# Side-chain replacements in an antibody Fv against a Clostridium DUF5659 protein

An arginine in a target loop, held between two acidic side chains of the antibody, marked one end of the modelled site. The target was a DUF5659 domain-containing protein from Clostridium, possibly a single domain of it, and the binder was an antibody Fv. None of these antibodies was made or assayed, so all structures and effects on binding are predictions.

Target sequence: MNNLNEKYYSVHSLMLANAITFITGLKPMKFDDVNREDKKVFSFEKTEELIEAMNILNEAKNKLRR

Starting Fv: VH: QVQLVQSGAELKKPGASVKLSCKASGYTFTSHDMSWVKQATGQGLEWIGEINPETGGAYYNEKFKGRATLTADKSTSTAYMELRSLRSEDSAVYFCARQDEDAAFDIWGTGTTVTVSS VL: DIQMTQSPSSLSASVGDRVTITCKASDHVFQYLAWYQQKPGQAPRLLISGASVLDTGVPSRFSGSGTGKDYTLTISSLQPEDFATYYCQQSFDYPFTFGGGTKVEIK

Backbone model:
């Protein structure tokens, strides 16, 4: 029932999760990381929109941090 | 200067345990997660797991779960990896590595050679 | 687990050559991709993080590119000190995984 890996990407950065929501309107499910009790996980459905948003955001971040 | 200095070479028999140390200097020990990586002779790199030295929170590669234990001592800025029930295929160089914010390994330890032989 | 397939496994090249190494992930890693250099008897050295961000002190002849599942390390003009084994590594999802390595040898 809770097989998140088949349907979701896990985002561990609050800032990245907020940026995804800002540009797409997609809202994550928020979980405690079952493997790292000291961390939160922001889970987004595996969709073409999410994939595109993740690529755009991380490409921009890495370009501007050069 | 940022350094990770690892303990010296270990020679062990099958079934024994080994505990390796990794002493950090030149940065705030608790500000970065620490990974451990295995490299058998002439082989590639294999991630064992990671630990947050501030909280003690750890995650293990399933391949090593049940045999590996990661710990950290904040007072000595030292990370440890214990590997139990040693086998000949555990013969390898073991590295500790500091993670950056994207979990790339920006500083690597000097490596510890573990040899398991009868 | 995300598998990292690195190509080629080895190559022979001359000083001054342009060298390209590729790394393909079995699922999207979204720029959570690092490249390391390793010489015999030494620890790996970080070259590139974030798919394209040069680490401090790494010569500018090294560059990285790629998005999604497909990533490339390029050495624009190979130098004698660049003969080594190169590894990619993804850090998007647990467990973190490495490519199988590319040994760059002198021709």
């Amino acid at each position: 029932m809770n097989n998140l890996n088949e349907k979701y990407y896990s985002v561990h950065s609050l800032m990245l999760a907020n940026a995804i929501t800002f540009i797409t309107g997609l809202k994550p499910m928020k979980f405690d990381d079952v493997n790292r009790e000291d961390k939160k996980v922001f889970s987004f459905e595996k969709t073409e929109e999410l994939i595109e948003a993740m690529n755009i955001l991380n490409e921009a971040k890495n370009k501007l941090r050069r | 200067q940022v350094q990770l200095v690892q303990s010296g070479a270990e020679l062990k028999k099958p079934g024994a345990s080994v505990k390796l140390s990794c002493k950090a200097s030149g940065y705030t020990f608790t500000s970065h997660d620490m990974s451990w990586v295995k490299q058998a002779t002439g082989q590639g790199l294999e991630w064992i797991g990671e630990i947050n030295p501030e909280t003690g929170g750890a995650y293990y590669n399933e391949k090593f779960k049940g045999r590996a234990t990661l710990t950290a001592d904040k007072s000595t800025s030292t990370a440890y990896m214990e590997l139990r029930s040693l086998r000949s295929e555990d013969s390898a160089v073991y590295f500790c590595a500091r993670q950056d914010e994207d979990a790339a390994f920006d500083i690597w330890g000097t490596g510890t050679t573990v040899t398991v032989s009868s | 687990d995300i598998q990292m397939t690195q190509s080629p496994s080895s190559l022979s090249a001359s000083v001054g050559d342009r060298v390209t190494i590729t790394c393909k992930a079995s699922d999207h890693v979204f720029q959570y991709l690092a490249w390391y250099q390793q010489k015999p008897g030494q620890a790996p050295r970080l070259l590139i993080s974030g798919a394209s961000v040069l680490d401090t002190g790494v010569p500018s002849r090294f560059s990285g590119s790629g998005t999604g599942k497909d990533y490339t390390l390029t050495i624009s003009s190979l130098q004698p000190e660049d003969f080594a084994t190169y590894y990619c590594q993804q850090s998007f999802d647990y467990p973190f995984t490495f490519g199988g390595g590319t040994k760059v040898e002198i021709k």

Binder residues carry H: (heavy chain) or L: (light chain), target residues have no prefix, and numbering is sequential along each chain. The heavy chain faced the loop containing that arginine, R36, and also reached K61. The light chain covered Y9 and the helical surface from I51 to N62.

## Round 1

L:D27Y replaced a CDR-L1 aspartate that lay against Y9, hydrogen-bonded to it and formed a salt bridge with K46. The replacement was computed to be strongly unfavorable, and the starting design was kept. No reliable binding mode emerged. Tyrosine cannot pair with the lysine's charge, and its bulk may also have crowded Y9.

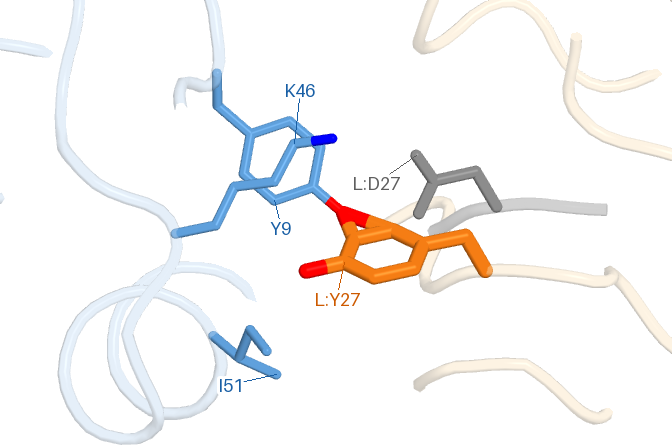
L:D27Y near Y9, K46 and I51, with the old side chain in gray, the new one in orange and target residues in blue. In every panel, a dashed line is a polar contact in that particular model; the text goes by what most predictions agree on, which may be fewer bonds.

## Round 2

H:E50I, L:D27K and L:Y32L altered the residues that paired with R36, paired with K46 and rested against N58, respectively. The set was computed to be strongly unfavorable and was dropped. The complex could not be modelled with confidence. Removing both acids and placing a lysine near K46 probably spoiled the charge match, although the individual effects were not separated.

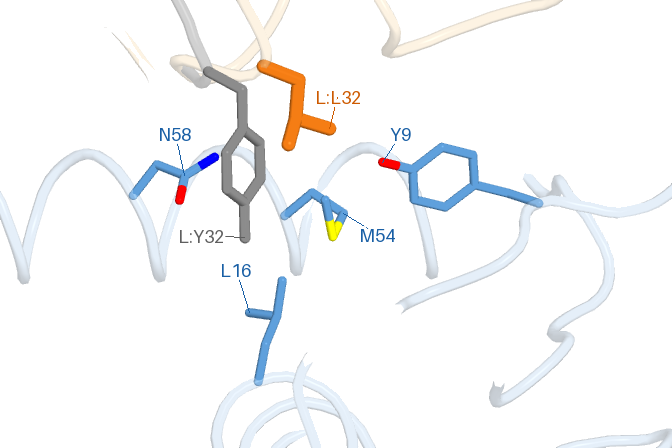
L:Y32L with target residues Y9, L16, M54 and N58.

## Round 3

This round combined L:D27N, L:F30V and L:Y94L. L:D27 engaged Y9 and K46, L:F30 nestled against Y9, I51, M54 and N55, and L:Y94 only grazed H12, D33, R36 and K39. Computed to be strongly unfavorable, the variant was discarded. Its placement was uncertain. Asparagine lacks the aspartate's charge and valine covers less surface than phenylalanine, and either loss could have contributed.

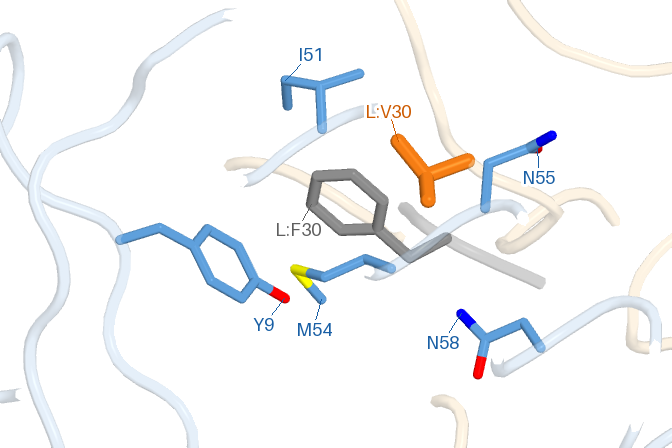
L:F30V beside Y9, I51, M54, N55 and N58.

## Round 4

L:Y32Q exchanged the CDR-L1 ring resting against N58 for a flexible amide. This was computed to be unfavorable and was not retained. Glutamine made only marginal contact with L16 and N58. L:D93 gained a hydrogen bond to H12, while framework residue L:T67 lost one to E59. The broad ring probably supported this part of the interface better.

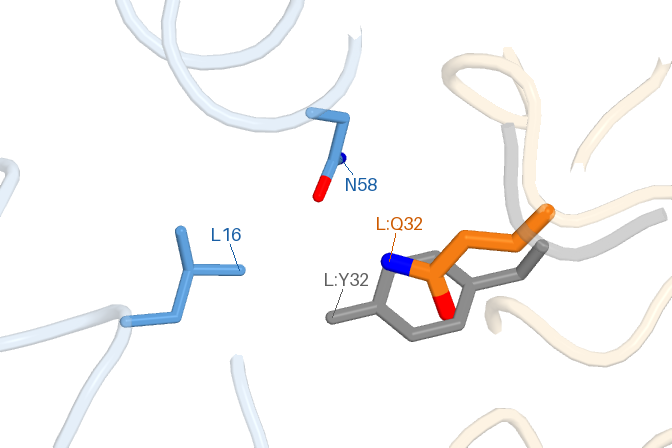
L:Y32Q with target residues L16 and N58.

## Round 5

H:E50G, L:S52N and L:F92W were introduced together. H:E50 had paired with R36, L:S52 had skimmed N62 and R66, and L:F92 had lain against Y9 and M54. The result was computed to be strongly unfavorable, leaving the starting design in place. No dependable pose was found. Loss of the salt bridge and crowding by tryptophan were both plausible causes.

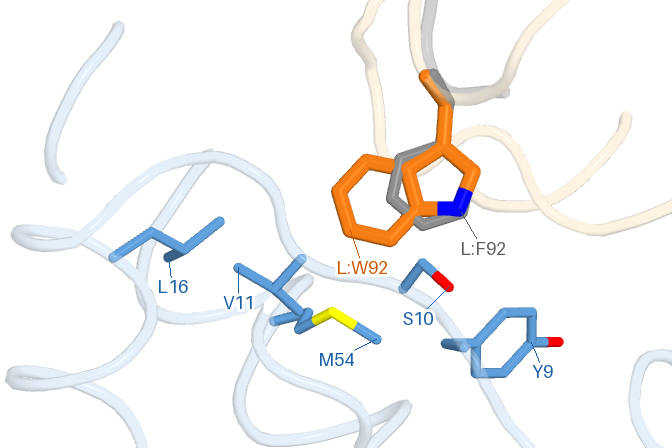
L:F92W among Y9, S10, V11, L16 and M54.

## Round 6

L:Y94R replaced the CDR-L3 tyrosine that lightly brushed H12, D33, R36 and K39. The effect was computed to be roughly neutral, and the replacement was not adopted. The new arginine sat close to the like-charged R36, and H:N52 and H:T55 lost their hydrogen bonds to D38. These contacts did not explain the absence of a penalty.

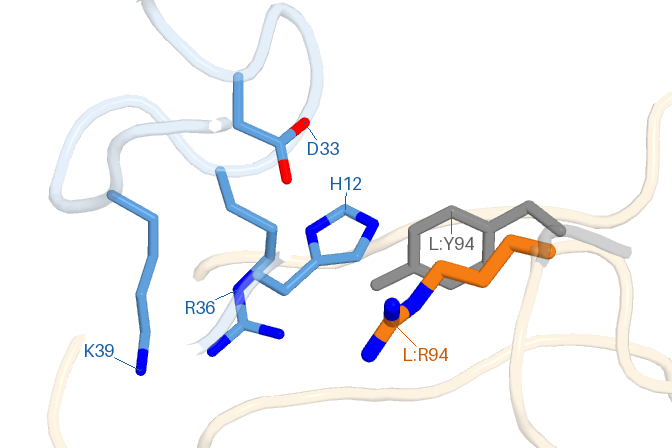
L:Y94R near target residues H12, D33, R36 and K39.

## Round 7

L:Q31G removed a CDR-L1 side chain that lay along N58 and E59. It was computed to be unfavorable and was set aside. Glycine scarcely reached N58. Hydrogen bonds from the L:F30 backbone to N58 and from L:T67 to N55 and E59 disappeared, although L:Y32 gained contact with L16 and L:D93 bonded to H12. A side chain here seemed to help seat the loop on the helix.

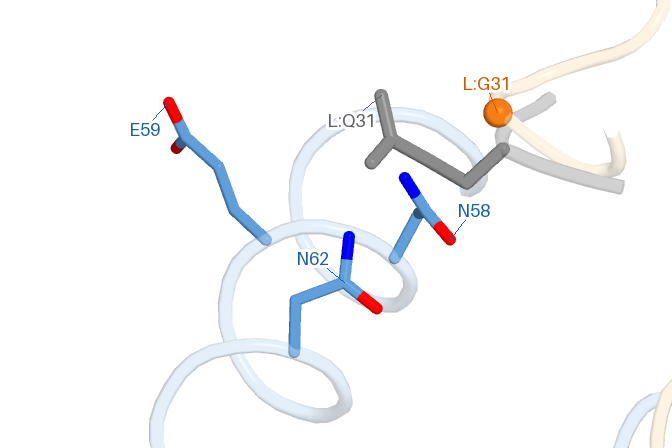
L:Q31G opposite N58, E59 and N62.

## Round 8

The replacements were H:D102E, L:G50D and L:Y94L. H:D102 in CDR-H3 had paired with K61, the L:G50 backbone had hydrogen-bonded to N62, and L:Y94 had made only glancing contacts. Together they were computed to be unfavorable, and none was kept.

H:E102 still paired with K61, and L:D50 formed salt bridges with K61 and R65. L:L94 lay against H12 and V41 and made a backbone-to-backbone hydrogen bond with S10. However, the pose shifted, breaking the salt bridges from H:D33 and H:E50 to R36 and the bond from H:N52 to D38. The new contacts apparently did not compensate for those losses.

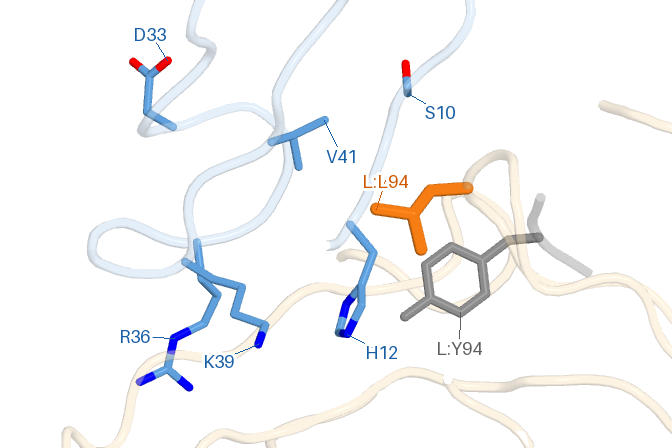
L:Y94L with target residues S10, H12, D33, R36, K39 and V41.

## Round 9

H:T55S, H:G57A and L:S91N were tested together. In CDR-H2, H:T55 had rested against D38 and hydrogen-bonded to it, while H:G57 had only skirted R36 and D38. L:S91 had no consistent target contact. The combination was computed to be unfavorable and was dropped. H:S55 hardly reached D38, H:A57 remained peripheral and L:N91 found no steady partner. The threonine methyl may have helped position its hydroxyl, but that replacement was not tested alone.

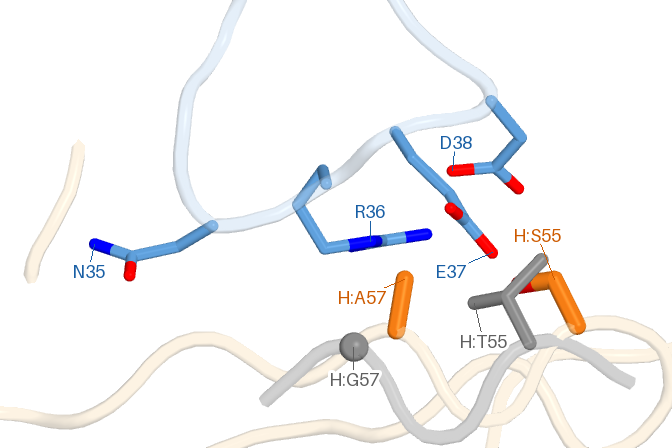
H:G57A and H:T55S beside N35, R36, E37 and D38.

## Round 10

H:E50Y, L:F30W and L:S52W placed large rings at three positions. The old residues had, respectively, paired with R36, covered the patch around Y9 and M54, and brushed N62 and R66. This variant was computed to be strongly unfavorable and was not pursued. Its binding mode was unresolved, so added bulk and lost charge remained only possible explanations.

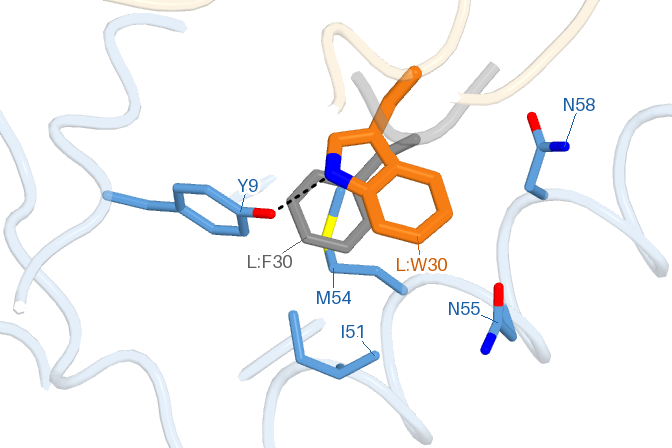
L:F30W near Y9, I51, M54, N55 and N58.

## Round 11

This round combined H:G57A, H:A58D and L:F92Y. H:G57 had skirted R36 and D38, H:A58 had grazed N35 and R36, and L:F92 had lain against Y9 and M54. The set was computed to be favorable and became the best design so far.

L:Y92 rested against Y9 and S10 and hydrogen-bonded to the S10 backbone. H:A57 met E37 and D38, while H:D58 stayed peripheral. L:Y94 gained contact with N35, and L:D27 lost its packing against Y9. The added hydroxyl plausibly helped by reaching the target strand, but no replacement could be credited alone. H:G57A had also been part of the unfavorable set in round 9.

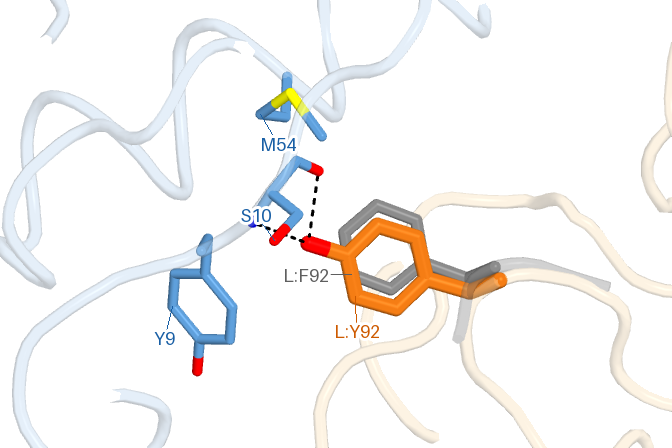
L:F92Y with Y9, S10 and M54.

## Round 12

H:E50D, H:D102T and L:Y32T were made in the round 11 design. There, H:E50 paired with R36, H:D102 paired with K61, and L:Y32 only brushed L16 and N58. They were computed to be strongly unfavorable and were discarded.

H:D50 retained the R36 salt bridge, but H:T102 merely grazed R65 and L:T32 had no stable contact. L:S49 and L:V53 gained contacts with R65, and L:Y94 bonded to R36. H:A57 lost E37, and the L:G68 backbone lost a hydrogen bond to N55. Losing the K61 pairing and the tyrosine ring may both have mattered.

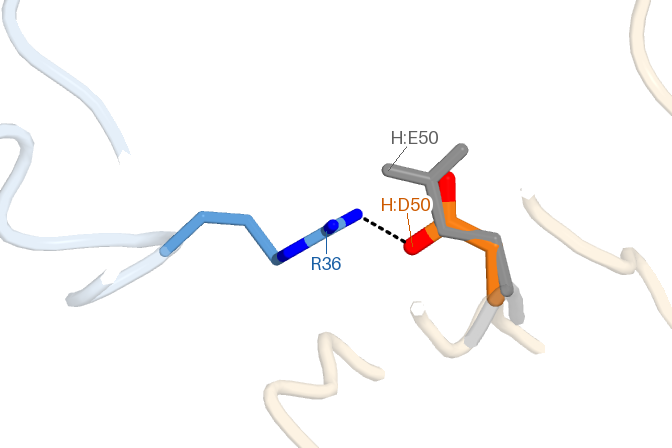
H:E50D beside R36.

## Round 13

L:Q31L replaced a glutamine that, in the round 11 design, lay against E59 and hydrogen-bonded to its backbone. The replacement was computed to be favorable and was carried forward. Leucine gave up the hydrogen bond but fitted against both N55 and E59. Together with the glycine result, this suggested that covering the helix mattered more here than polar bonding. Even polar residues offer methylene groups for a leucine to lie against.

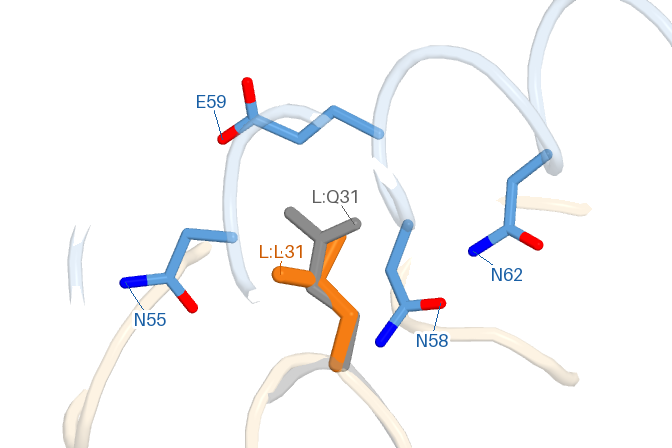
L:Q31L opposite N55, N58, E59 and N62.

## Round 14

H:Y59N replaced a CDR-H2 tyrosine that rested against N35 and R36. Computed to be favorable, it joined the best design so far. Asparagine contacted the same residues, so the contacts did not account for the gain. A compact amide may simply have suited this polar loop better.

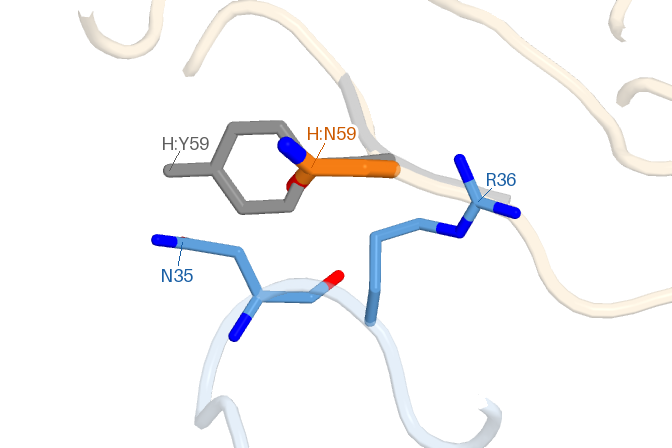
H:Y59N beside N35 and R36.

## Round 15

H:N52E, H:D102Y and L:L31Q altered residues that hydrogen-bonded to D38, paired with K61, and covered N55 and E59, respectively. The combination was computed to be strongly unfavorable, and the round 14 design was kept. No trustworthy pose was obtained. Repulsion between glutamate and D38, loss of the K61 salt bridge and reversal of round 13 could each have contributed.

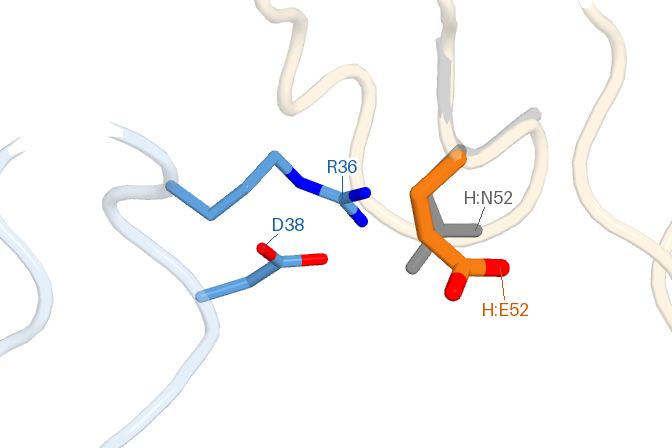
H:N52E near R36 and D38, with the variant superimposed on the earlier design's pose.

## Final design and what the target favored

The best overall design came from round 14 and carried H:G57A, H:A58D, H:Y59N, L:Q31L and L:F92Y. It was computed to be far more favorable than the start, with a confidently modelled interface.

Final Fv: VH: QVQLVQSGAELKKPGASVKLSCKASGYTFTSHDMSWVKQATGQGLEWIGEINPETGADNYNEKFKGRATLTADKSTSTAYMELRSLRSEDSAVYFCARQDEDAAFDIWGTGTTVTVSS VL: DIQMTQSPSSLSASVGDRVTITCKASDHVFLYLAWYQQKPGQAPRLLISGASVLDTGVPSRFSGSGTGKDYTLTISSLQPEDFATYYCQQSYDYPFTFGGGTKVEIK

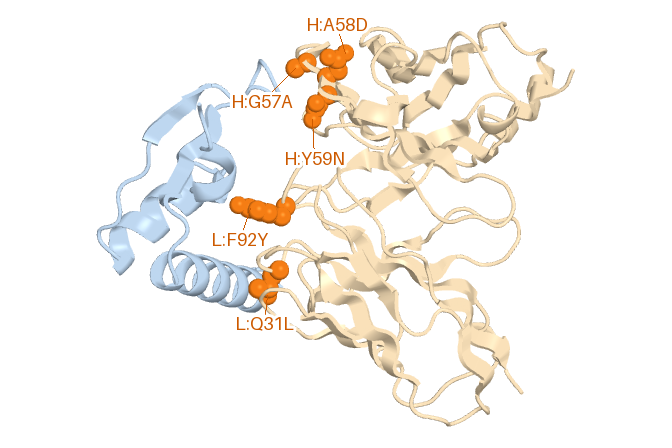
The final complex, with the target in pale blue, the binder in pale orange and side chains that differ from the start as orange spheres.

The predictions favored acidic side chains facing the target's basic residues: H:D33 and H:E50 at R36, L:D27 at K46, H:D102 at K61 and H:E101 at R65. Among these, only L:D27 was replaced on its own. Around the N35 to D38 loop, they favored compact residues, with H:N52 and H:T55 bonding to D38, alanine at H:57 and asparagine at H:59.

On the strand and helix, the favored arrangement had L:F30 over Y9, I51 and M54, L:Y92 reaching the S10 backbone, L:L31 across N55 and E59, and L:Y32 against N58. The predictions argued against giving up the acids, replacing L:Q31 with glycine or removing the L:Y32 ring. On weaker evidence from combined replacements, they also disfavored tryptophan at L:30 or L:92, an acid facing D38, and new contacts gained at the expense of the R36 salt bridges.